# Nanobody side chains at the surface of a Bacillus adhesin

The target was an adhesin from Bacillus: MVITESAKQMLTRIIKEQNADGIRFYFAGQGCCGPQLGITLDAPEADDEIKVINGIQVAFDKRILNMTTDVTLDQQGGQLALLGGGDNGCC

The starting nanobody, numbered sequentially along its chain, was: QVQLQESGGGLVQPGGSLRLSCAASGSISGLLYLGWYRQAPGKQREQVATILGLEYTNYADSVKGRFTISRDNAKNTVYLQMNSLKPEDTAVYYCNASKNLLPPPEDGSWGQGTQVTVSS

Folding the sequences together gives this model.
Amino acid sequence: MVITESAKQMLTRIIKEQNADGIRFYFAGQGCCGPQLGITLDAPEADDEIKVINGIQVAFDKRILNMTTDVTLDQQGGQLALLGGGDNGCC
Amino acid sequence: QVQLQESGGGLVQPGGSLRLSCAASGSISGLLYLGWYRQAPGKQREQVATILGLEYTNYADSVKGRFTISRDNAKNTVYLQMNSLKPEDTAVYYCNASKNLLPPPEDGSWGQGTQVTVSS
């Protein structure tokens, strides 16, 4: 997975505002197109896989780790965006 | 789970202004992704304005320069200042609050909505 410099700048500021250690990718629920990803600032859970990507600590829920391999976390117009992966717009 | 209540909707003439408020039943400081969405009859719900953290805002092209989102964590309230209102702004406006930093926030809390009608 890739975190762009613009996403890093945004995340670094938000992490500092909230006195957090990093971000956590989590299972946000089962959608009609398959598992949905979410991102929070919550602390890592015991079974998470933890990596440092472009200077950001990232914890991954094991259920969704495979979905994050080929994605880019970007910032577009004040919003975070995940680019790549299995987006097919089926809903 | 935070409960959200929108207010400030109503009937207004074109060119007028309204300020929507979204009051939360608890703290919103940890709910980093706050937003206003709208749904007109026969249309899908669309994003109007979002604020991520304290300063990262995004606006739909149709409202840029006319609408302003803000948050007041001390009052647990999100605002939408709507200026230069147009008939196409007529919709039910919904507030959403979420810990999820990705749009759209599928696991966020939604309010029940407030009607905005722009008509001469």

All structures and binding effects described here are computed predictions, not experimental findings.

## CDR2 and the target's helical face

The first step changed the binder by T50E and Y56V. All told, this variant was predicted to bind more weakly than the starting design, which remained the baseline. E50 rested against target Q79, but where Y56 had covered target M10, R13 and I14, valine reached only R13. Losing that broad aromatic surface may have outweighed the closer contact.

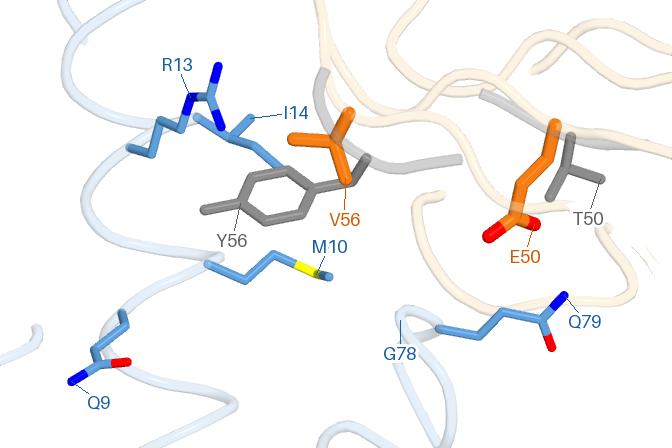
Y56V and T50E near target M10, R13, I14 and Q79, with old side chains gray, new ones orange and target residues blue. The close-ups each come from a single predicted structure, whose polar contacts are dashed; the text follows the consensus of the predictions, so the two can differ.

Next came S29T and L54S. Put simply, they made the modelled binder stick more tightly, and both entered the baseline. S29 had only grazed target Q18, whereas T29 hydrogen-bonded to it through the binder's backbone. S54 replaced leucine's packing against target E17 with a hydrogen bond, plausibly a better match for a carboxylate.

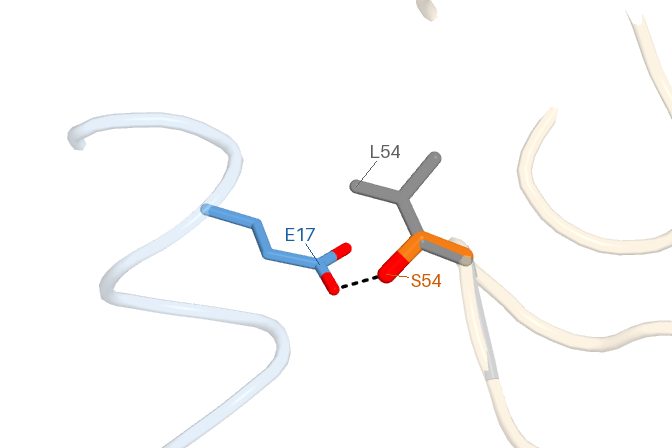
L54S beside target E17.

## CDR3 and the strand around target I39

With S54N and L102T, the binder ranked below the baseline in predicted binding. N54 still bonded to target E17, now through its backbone. L102 had lain against target G38, I39, L80 and L82; threonine lost G38 and brought a hydroxyl among nonpolar side chains, probably an unfavorable exchange.

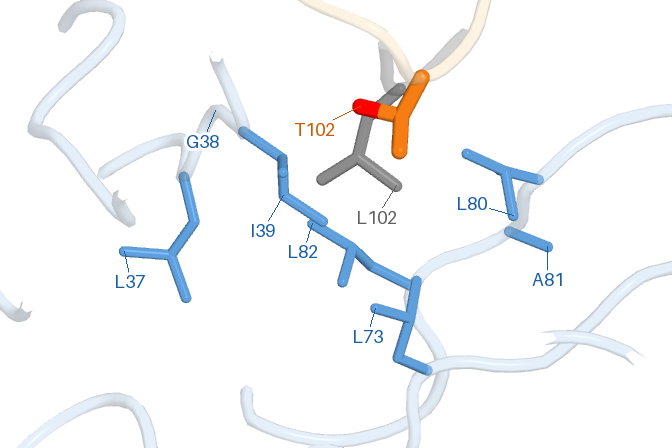
L102T among target G38, I39, L80 and L82.

All told, the S54R and L101E variant was computed to bind far more weakly. R54 lost the hydrogen bond to target E17. L101 had made a backbone-to-backbone hydrogen bond with target I39 and touched I39, L41 and L80. Glutamate gave up all of this for contact with target Y26, and the binder shifted position, perhaps because burying a charge there was too costly.

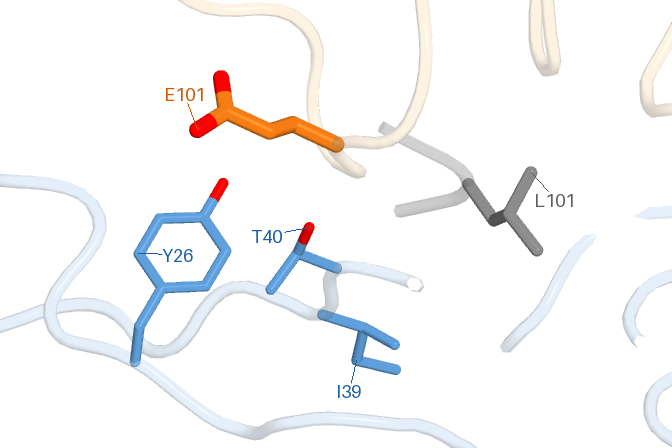
L101E near target Y26, I39 and T40, with the old binder laid onto the new pose.

Put simply, L32K and L101V loosened the predicted binding. K32 kept leucine's contacts with target Q18 and L41 and added a hydrogen bond to Q18. V101 retained the backbone bond to target I39 but no longer reached L41. Either a charge beside that target leucine or thinner packing around it could have been responsible.

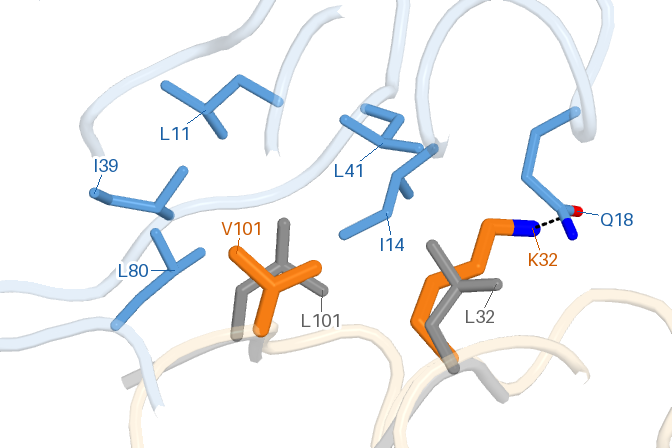
L101V and L32K near target Q18, I39, L41 and L80.

With L101H and E106I, expected binding fell far below the baseline. Binder position 106 touched target Q36 as before. H101 preserved the backbone bond but stopped packing against target I39 and L80, suggesting that a polar ring was a poor substitute for an aliphatic side chain.

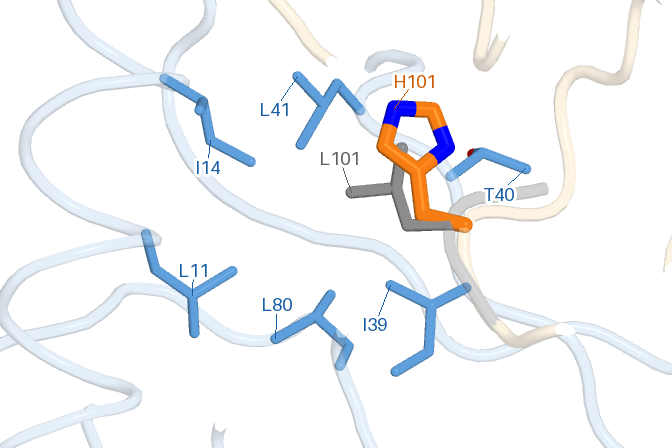
L101H near target I39, L41 and L80.

The following step paired L101I with L102Y. All told, the variant was predicted to bind more strongly, and it became the baseline. I101 kept all of leucine's contacts. Y102 still met target I39, L80 and L82, exchanged G38 for L37, and added its own backbone bond to I39. The pair may have secured CDR3 more firmly along the strand while keeping the nonpolar surface covered.

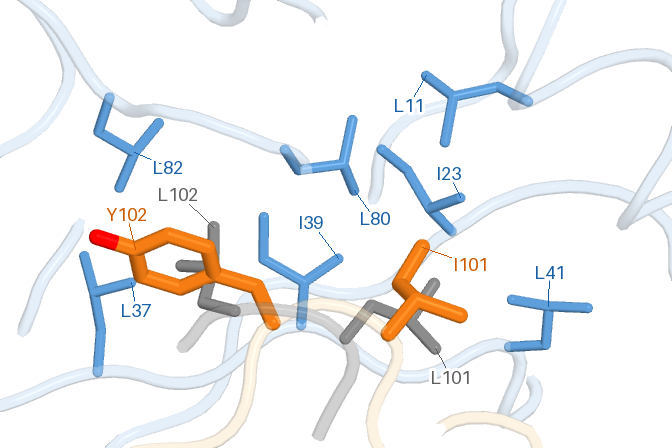
L102Y and L101I among target L37, I39, L41, L80 and L82.

## Between the target's helix and strands

Put simply, L32Y and N100L made the modelled binder stick far less tightly. L32 in the baseline touched target I14, Q18 and L41, but the bulkier tyrosine lost I14. L100 gave up asparagine's hydrogen bond to target Y26 and its contact with T40. A poor fit at either position could explain the drop.

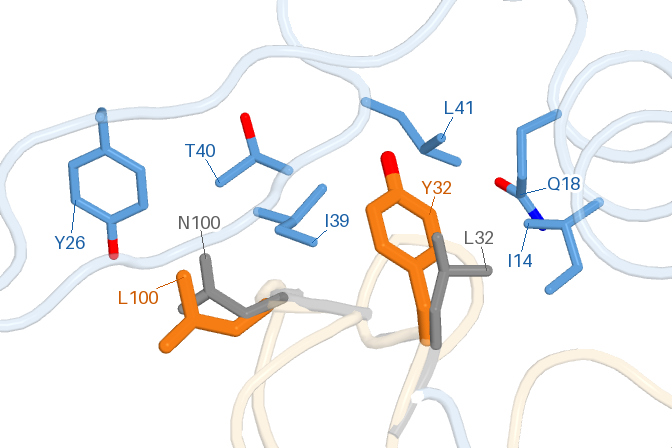
L32Y and N100L near target I14, Q18, Y26, T40 and L41.

With S54K and I101V, predicted binding ranked alongside the baseline, which was retained. K54 traded the hydrogen bond to target E17 for packing. V101 kept isoleucine's contacts, including target L41 this time, and also touched I14. A smaller aliphatic residue thus seemed tolerable in this setting.

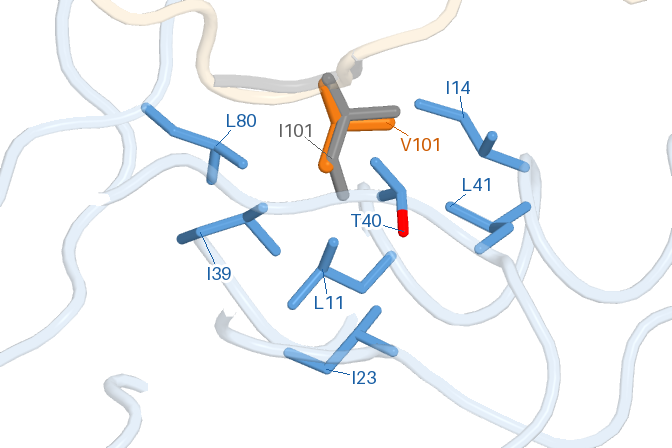
I101V among target I14, I39, L41 and L80.

All told, the L32I and G108Q variant was computed to bind more strongly, and both changes were carried forward. I32 touched target I14, Q18 and L41 just as leucine had, and binder position 108 made no lasting contact before or after. Elsewhere, binder I101 reached target I14, while binder N100 and D107 gained hydrogen bonds to target T40 and Y26, respectively. The benefit may have been indirect, since contacts at the changed positions did not explain it.

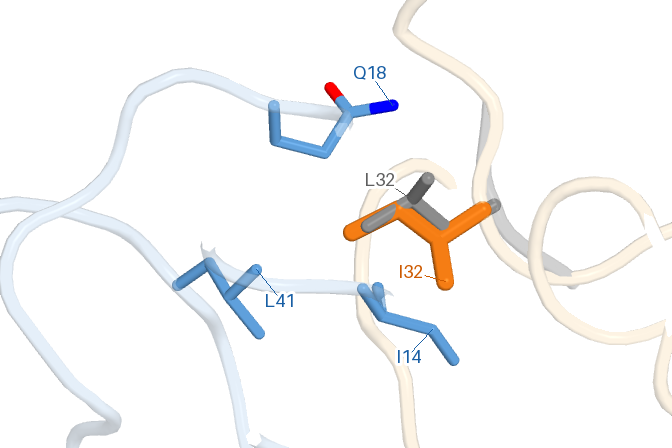
L32I beside target I14, Q18 and L41.

Put simply, I32V and L52T greatly weakened predicted binding. V32 retained target Q18 but lost I14 and L41, while T52 still touched target M10. Binder K99 also lost a salt bridge to target D42. Valine, one carbon smaller than isoleucine, may have been too short to span the target's helix and loop.

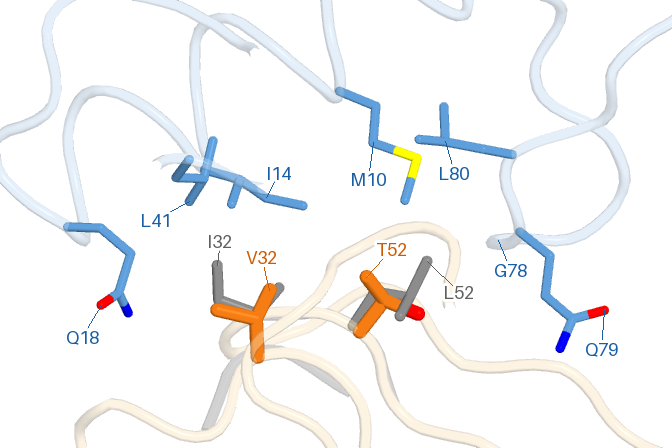
L52T and I32V near target M10, I14, Q18 and L41.

## The polar contacts

With S54D and D107H, the binder was expected to bind less well than the baseline. D54 kept a backbone bond to target E17 but replaced serine's side-chain bond with a nearby negative charge. H107 preserved the contacts with target Y26 and added A28. Repulsion between the carboxylates was a plausible cause, though the histidine could not be excluded.

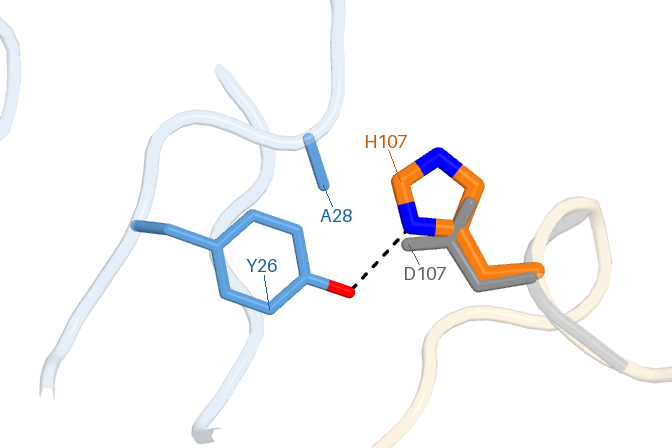
D107H beside target Y26 and A28.

All told, the T29L and K99R variant bound about the same in the model, and the baseline stood. L29 kept the bond to target Q18, which used the binder's backbone and so needed no hydroxyl. Arginine, positive like lysine, maintained the salt bridge to target D42.

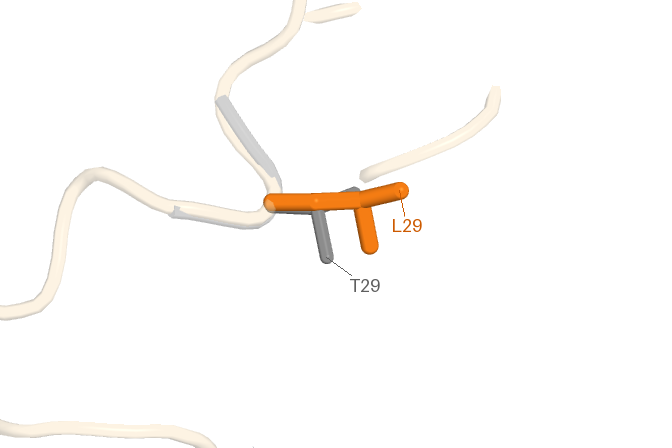
T29L, with no target residue close enough to be drawn.

## CDR3 across the target's strands

Put simply, I32L and Y102R made predicted binding far weaker. L32 lost target I14. R102 kept tyrosine's contacts and added a hydrogen bond to the backbone of target L37 and a salt bridge to target D87. These gains may not have repaid the cost of stripping water from a charged group beside nonpolar residues.

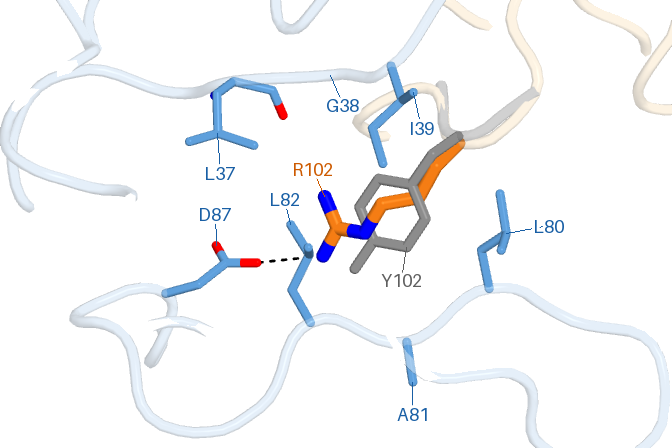
Y102R near target L37, I39, L80, L82 and D87.

With T29V and N100A, computed binding stayed roughly level with the baseline, and neither change was kept. V29 preserved the backbone bond to target Q18. A100 still touched target Y26 but lost the hydrogen bonds to Y26 and T40, and binder K99 lost its salt bridge. These polar links apparently contributed little overall.

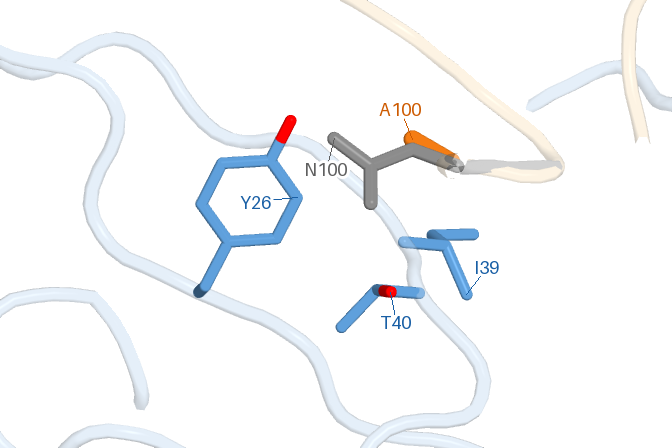
N100A near target Y26, I39 and T40.

All told, I32L with N100S made little difference to predicted binding, leaving the baseline in place. L32 reached target I14 this time, along with Q18 and L41. S100 kept the bond to target Y26 and exchanged T40 for a bond to the backbone of I39. Leucine's acceptability here hinted that arginine had driven the earlier loss with I32L and Y102R.

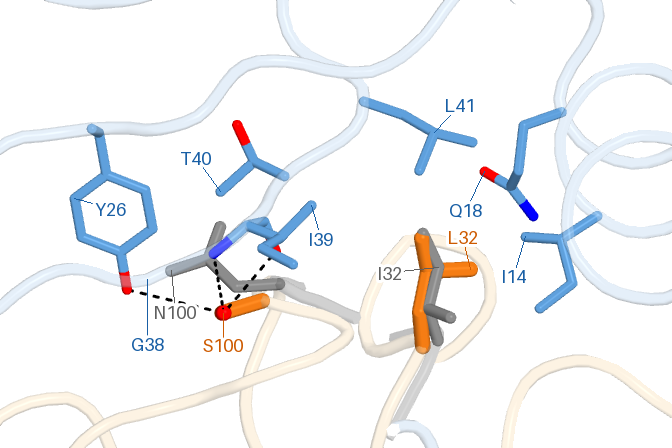
N100S and I32L near target I14, Q18, Y26, I39 and L41.

Put simply, K99R and Y102H made the modelled binder stick less tightly. R99 kept the salt bridge to target D42, and H102 kept the backbone bond and the packing against target I39, L80 and L82, so the contacts offered no explanation. Since K99R had been tolerated alongside T29L, the smaller, more polar ring of histidine was the likelier cause.

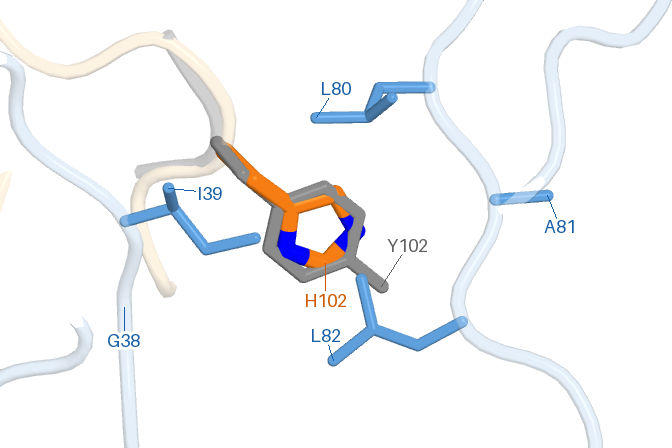
Y102H among target I39, L80 and L82.

## The interface as a whole

The best design carried S29T, L32I, L54S, L101I, L102Y and G108Q. Its interface was modelled with confidence, and its predicted binding was far better than at the start.

Its sequence was: QVQLQESGGGLVQPGGSLRLSCAASGSITGLIYLGWYRQAPGKQREQVATILGSEYTNYADSVKGRFTISRDNAKNTVYLQMNSLKPEDTAVYYCNASKNIYPPPEDQSWGQGTQVTVSS

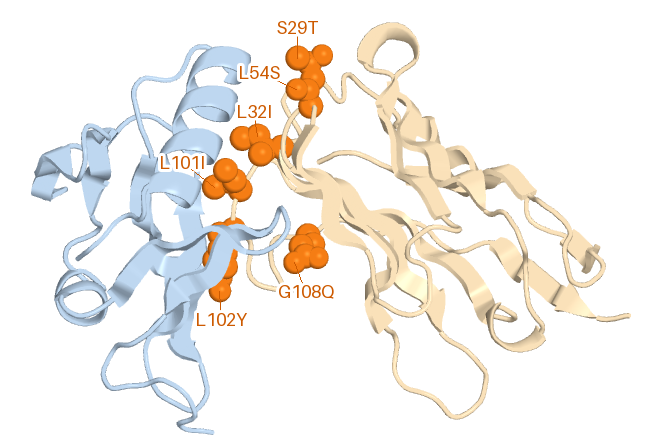
The final complex, with the target pale blue, the binder pale orange and side chains differing from the start as orange spheres.

Because changes came in pairs, preferences at single positions remained inferences. Binder positions 32, 101 and 102 appeared to carry the interface. The predictions favored isoleucine or leucine at 32, spanning target I14 and L41, an aliphatic residue such as isoleucine at 101, and tyrosine at 102. The latter two paired their backbones with target I39 and together covered L80 and L82.

Around this core, the predictions favored keeping binder L52 and Y56 against target M10, with serine at 54 facing target E17. They tolerated threonine, valine or leucine at binder position 29, lysine or arginine at 99, and asparagine, alanine or serine at 100. They disfavored designs with charged or more polar replacements at 101 or 102, with lysine, tyrosine or valine at 32, or with an acid at 54, even when those designs gained new contacts.